Scientist: This ubiquitin-like domain-containing protein from Rhizophagus offers a site where greasy side chains lie among acidic and polar ones, spread over strands, loops and helices. How does an antibody Fv cover the first without stranding the second?

The target sequence is: MANISLNCLIVLVGDFNDVQCNAVHQTITISTGQHVSDLENAIRARLELEDVPLSLYQIHPGSVQENKIDSGDPISKYYKGQPDAEFFHVTVYSH

The starting Fv is: VH: EVQLQESGPSLVKPSQTLSLTCSVTGVAINFALGNWIRKFPGNKFEYMGYIVLGDITNYNPSLKSRISFTRDTSKNQFYLKLNSVTTEDTATYYCAIGLRIIWGAGTTVTVSS VL: DVVMTQSPVSLPVSLGDQASISCRSSQSLLDKNGEIQLHWFLQKPGQSPKLLIYKASNRASGVPDRFSGSGSGTDFTFKISRVEAEDLGVYFCFQPLHWPYTFGGGTKLEIK

Colleague: That depends on the position. Every structure and binding outcome here is a computed prediction, not a measurement. Numbering runs sequentially along each chain. Binder residues are marked heavy or light, and unmarked ones belong to the target. Each mutant is compared with the parent sequence, the best design so far.

Scientist: Take light K32→W, in CDR-L1. The lysine only grazes R46.

Colleague: The modelled interaction is about unchanged, so the parent stays. Tryptophan rests against R46, as aromatic rings often do with arginine, but the added contact brings no clear gain.

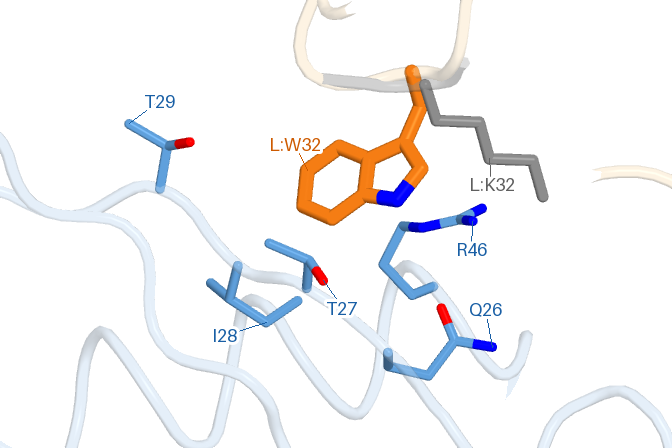
Light K32→W near target R46 and T27, with the old side chain gray, the new one orange and target residues blue. Throughout, dashed lines are the polar contacts of just the one model drawn; only those that persist from model to model count as bonds in the text.

Scientist: What about heavy F31→L, in CDR-H1? The ring lies against I59, T91 and the loop from S63 to E66.

Colleague: The calculation strongly disfavors it, and the complex has no reliable placement. Leucine is also hydrophobic, so the likely loss is the ring's breadth and flat shape.

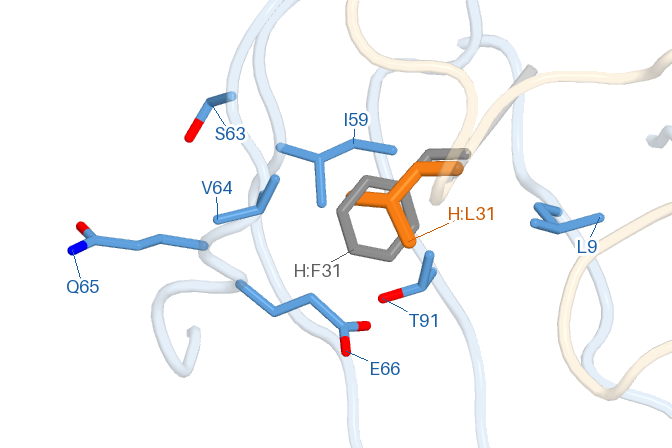
Heavy F31→L amid target I59, V64, E66 and T91.

Scientist: And heavy R100→Y, in CDR-H3, where arginine touches A85 and E86?

Colleague: That is predicted to be harmful. The binding geometry becomes uncertain, so contacts cannot say why. A rigid ring may suit this spot less than a flexible chain.

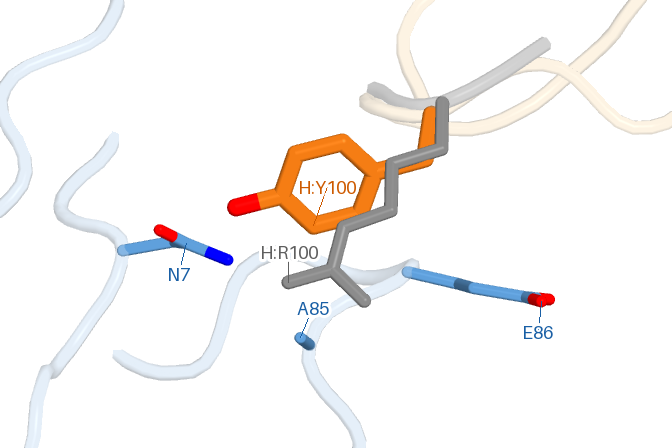
Heavy R100→Y beside target A85 and E86.

Scientist: Light N33 hydrogen-bonds to R46 and the backbone of T27. What does light N33→T do?

Colleague: It is predicted to be harmless, though no improvement, and is not kept. Threonine merely brushes both residues, suggesting that those bonds contribute little, perhaps because water can replace them.

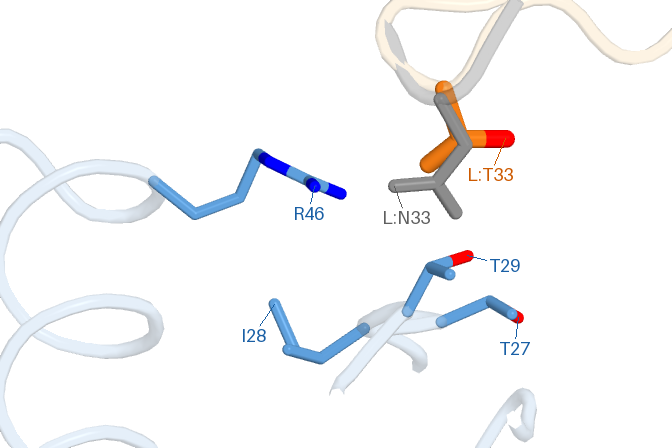
Light N33→T near target T27 and R46.

Scientist: This mutant combines heavy Y50→F and heavy L99→S. The CDR-H2 tyrosine touches V24 and hydrogen-bonds to the C21 backbone. The CDR-H3 leucine meets N7, H25 and F88, and its backbone bonds to that of E86.

Colleague: The modelled interaction gets weaker, with no trustworthy arrangement. One substitution removes a bonding hydroxyl and the other removes hydrophobic bulk. Either could be responsible.

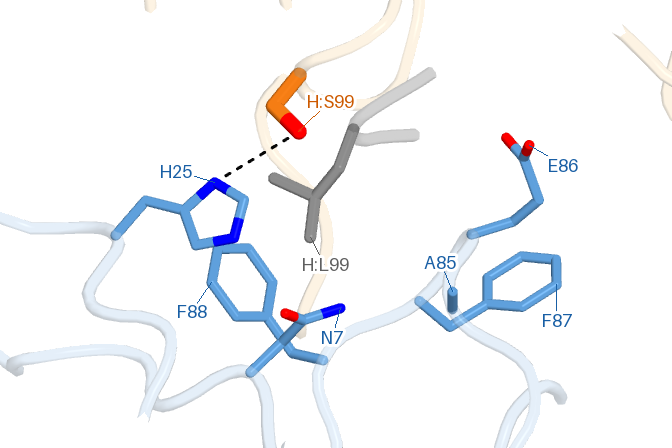
Heavy L99→S among target N7, H25, E86 and F88.

Scientist: How about heavy I102→L, at a CDR-H3 position that just reaches E86?

Colleague: The calculation is indifferent, and isoleucine stays. Leucine makes no consistent target contact, so there seems little at stake in this swap.

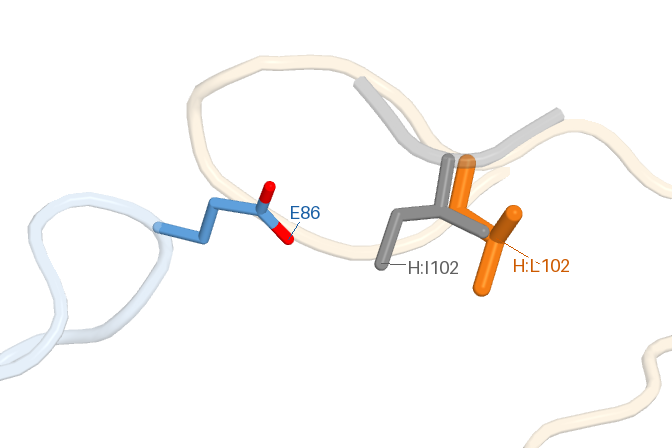
Heavy I102→L near target E86.

Scientist: Heavy L33, in CDR-H1, skims F88. What happens with heavy L33→F?

Colleague: Predicted binding holds about level, leaving the parent in place. The ring reaches V24, H25 and F88, so there is room for it, but more contact does not itself mean an advantage.

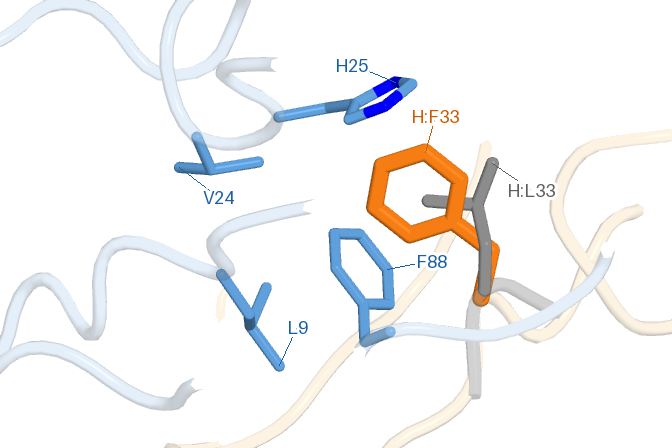
Heavy L33→F beside target V24, H25 and F88.

Scientist: Suppose we pair heavy L33→S, by F88, with heavy L53→V, where the CDR-H2 leucine covers L9 and V11.

Colleague: The pair is predicted to be very harmful, and the model cannot place the Fv with confidence. Both side chains shrink, plausibly uncovering hydrophobic surface, though their effects cannot be separated.

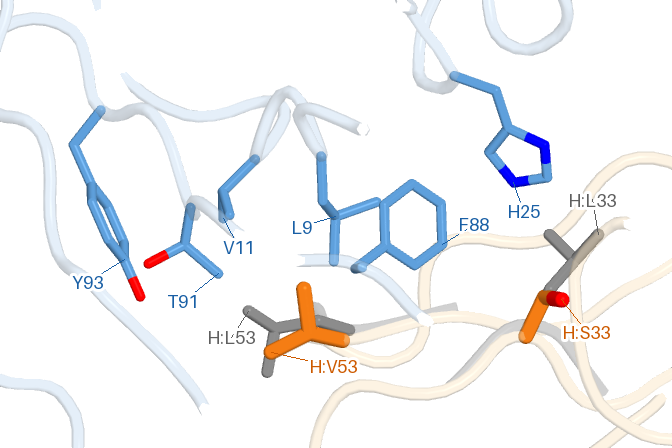
Heavy L53→V and L33→S near target L9, V11 and F88.

Scientist: What of heavy I101→P, in CDR-H3? Isoleucine has only slight contact with E86.

Colleague: This one is strongly favored by the calculation and becomes the parent sequence. Proline itself still hardly meets E86. However, heavy A32 and heavy L99 now lie against F87, and the heavy L99 backbone gains a hydrogen bond to E86. Proline restricts backbone rotation, so it probably holds the loop in a shape that suits the target.

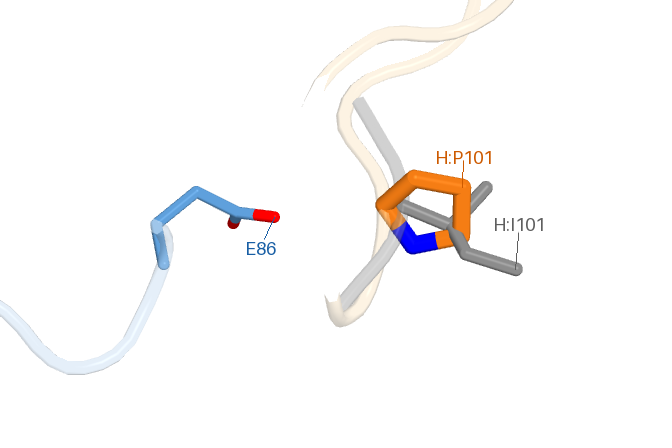
Heavy I101→P near target E86.

Scientist: On that parent, consider heavy L99→F. Leucine now contacts N7, H25, E86, F87 and F88.

Colleague: It is disfavored by the calculation. Phenylalanine keeps those partners and the bonds to E86, and heavy V52 gains F88. But heavy A32 loses F87 and heavy L33 loses F88, as though the larger ring crowds its neighbors away.

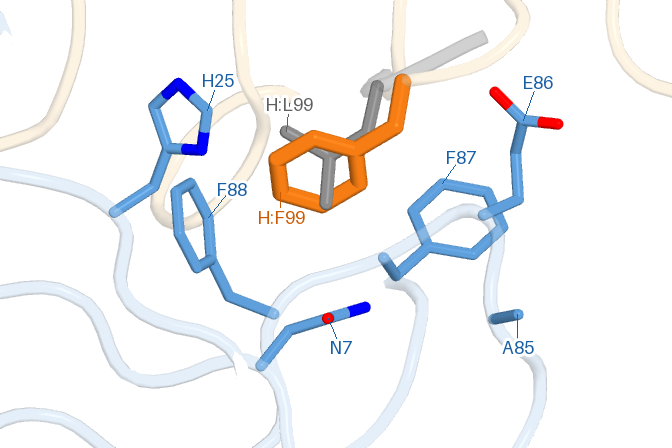
Heavy L99→F among target N7, H25, E86, F87 and F88.

Scientist: And heavy L53→A with heavy G98→V? The leucine covers L9 and V11, while the CDR-H3 glycine lightly touches E86 and F87.

Colleague: The modelled interaction gets much weaker. Alanine scarcely reaches L9. Valine presses against E86 and F87, yet heavy A32 and heavy L99 lose F87, and one bond from heavy L99 to E86 disappears. Lost hydrophobic cover, a distorted loop, or both could explain it.

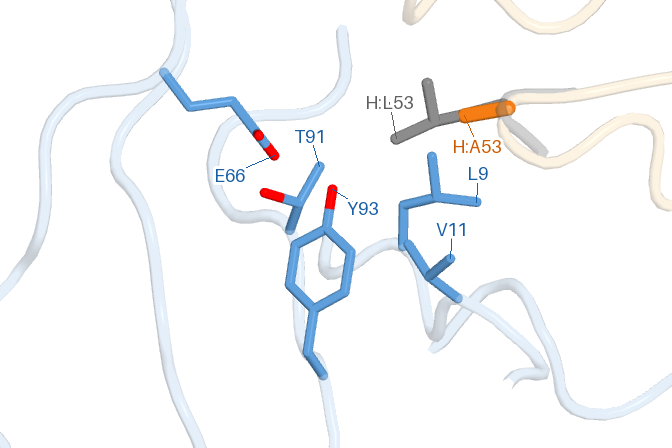
Heavy L53→A near target L9 and V11.

Scientist: Take heavy F31→Y together with heavy P101→F. The ring sits among I59, T91 and S63 through E66, and the proline is just within reach of E86.

Colleague: Together they are predicted to be very harmful. Tyrosine hydrogen-bonds to the V64 backbone but gives up S63 and Q65, and heavy F101 finds no stable partner. The heavy A32 contact and the bond to E86 that came with proline vanish, as does the heavy L33 contact with F88. That fits a loosened loop, although tyrosine may share the blame.

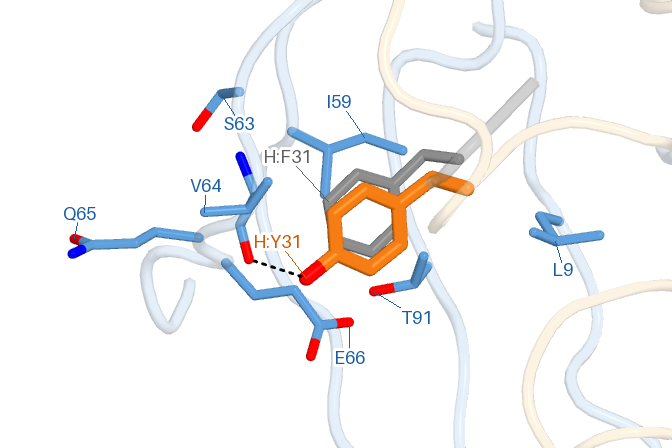
Heavy F31→Y amid target I59, V64, E66 and T91.

Scientist: What about heavy R100→M plus light N33→T? Arginine touches E86 and bonds to it through its own backbone, and asparagine bonds to T27 and R46.

Colleague: The combination is predicted to be helpful, and both substitutions enter the parent sequence. Methionine keeps the backbone bond and lies along A85 and E86, so a positive charge appears unnecessary there. Threonine rests on T27, and light E35 gains a hydrogen bond to S5. Threonine alone was neutral earlier, which hints at methionine, but the parent has since changed and the two may cooperate.

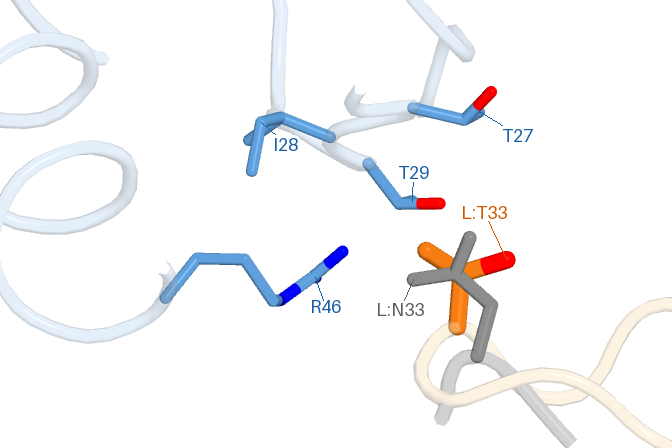
Light N33→T beside target T27 and R46.

Scientist: Heavy A28, in CDR-H1, contacts only G62. How does heavy A28→Y fare?

Colleague: The modelled interaction gets stronger, and this mutant takes over as parent. Tyrosine spreads across G62, S63 and V64, and its backbone hydrogen-bonds to that of P61. Heavy F31 gives up S63 and T91, but the broader cover of this target loop apparently outweighs that.

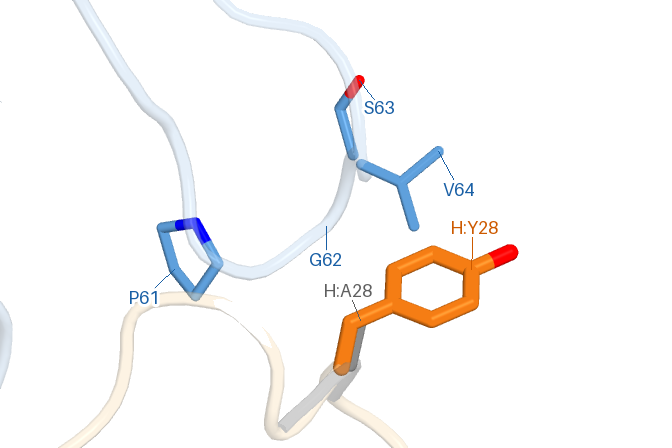
Heavy A28→Y along target P61, G62, S63 and V64.

Scientist: What does heavy L99→F do in this background? Leucine still meets N7, H25 and E86 through F88.

Colleague: The calculation disfavors it here too. Its own contacts persist and heavy F31 regains T91, but heavy F31 loses Q65, heavy L33 loses F88, and heavy Y50 loses V24. Again, the extra bulk seems to disturb the surrounding fit.

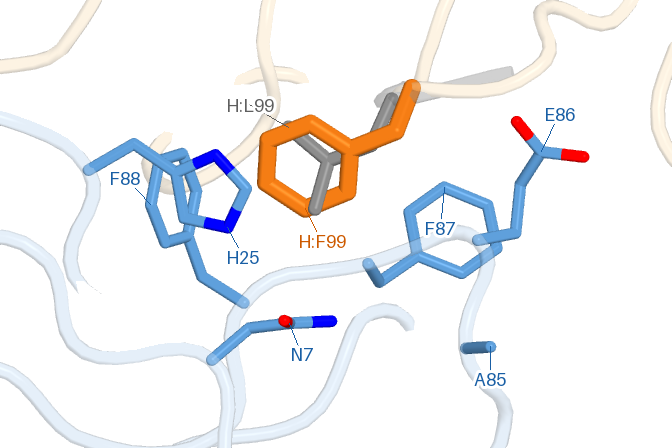
Heavy L99→F beside target H25, E86, F87 and F88.

Scientist: And heavy L33→H with heavy L53→Q? Those leucines cover F88 and the L9 and V11 patch, respectively.

Colleague: Predicted binding falls sharply, and no dependable structure emerges. Polar groups probably pay to shed water against these greasy surfaces, though neither substitution is isolated.

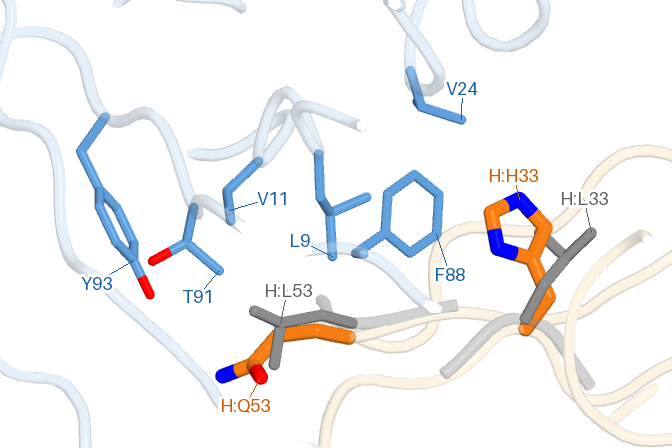
Heavy L53→Q and L33→H laid onto the parent's pose, near target L9, V11 and F88.

Scientist: Which design comes out best overall?

Colleague: The one carrying heavy A28→Y, heavy R100→M, heavy I101→P and light N33→T. The calculation strongly favors it over the start, and its predicted interface is confident.

Its sequence is: VH: EVQLQESGPSLVKPSQTLSLTCSVTGVYINFALGNWIRKFPGNKFEYMGYIVLGDITNYNPSLKSRISFTRDTSKNQFYLKLNSVTTEDTATYYCAIGLMPIWGAGTTVTVSS VL: DVVMTQSPVSLPVSLGDQASISCRSSQSLLDKTGEIQLHWFLQKPGQSPKLLIYKASNRASGVPDRFSGSGSGTDFTFKISRVEAEDLGVYFCFQPLHWPYTFGGGTKLEIK

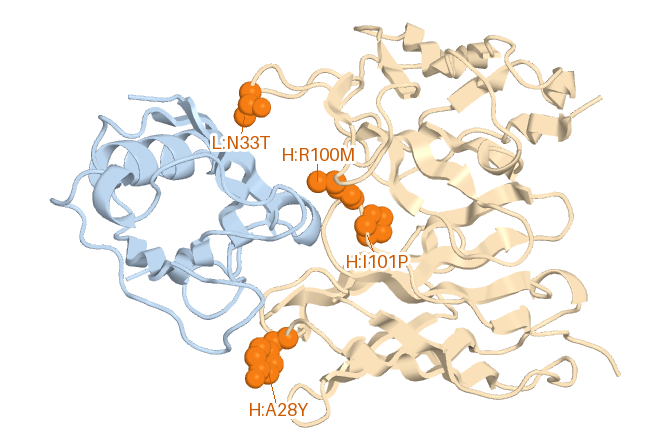
The whole final complex, with the target pale blue, the binder pale orange and side chains that differ from the start as orange spheres.

Scientist: So what does this target want from a binder?

Colleague: The predictions favor an interface carried mainly by the heavy chain. Against the target's loop from I59 to E66, they favor aromatic rings, with tyrosine at heavy 28 and phenylalanine at heavy 31. Around E86, F87 and F88, they favor a CDR-H3 shaped by proline at heavy 101, with leucine at heavy 99 and backbone hydrogen bonds to E86. Flexible methionine suits heavy 100, at least alongside threonine at light 33.

On evidence from paired substitutions, they also favor keeping heavy Y50, heavy G98 and sizeable hydrophobic side chains at heavy 33 and 53, facing F88, L9 and V11. Light 32, light 33 and heavy 102 tolerate the swaps tried. Avoid leucine at heavy 31, aromatic bulk at heavy 99 or 100, and small or polar residues over the greasy patches, and judge any new contact by what it costs its neighbors.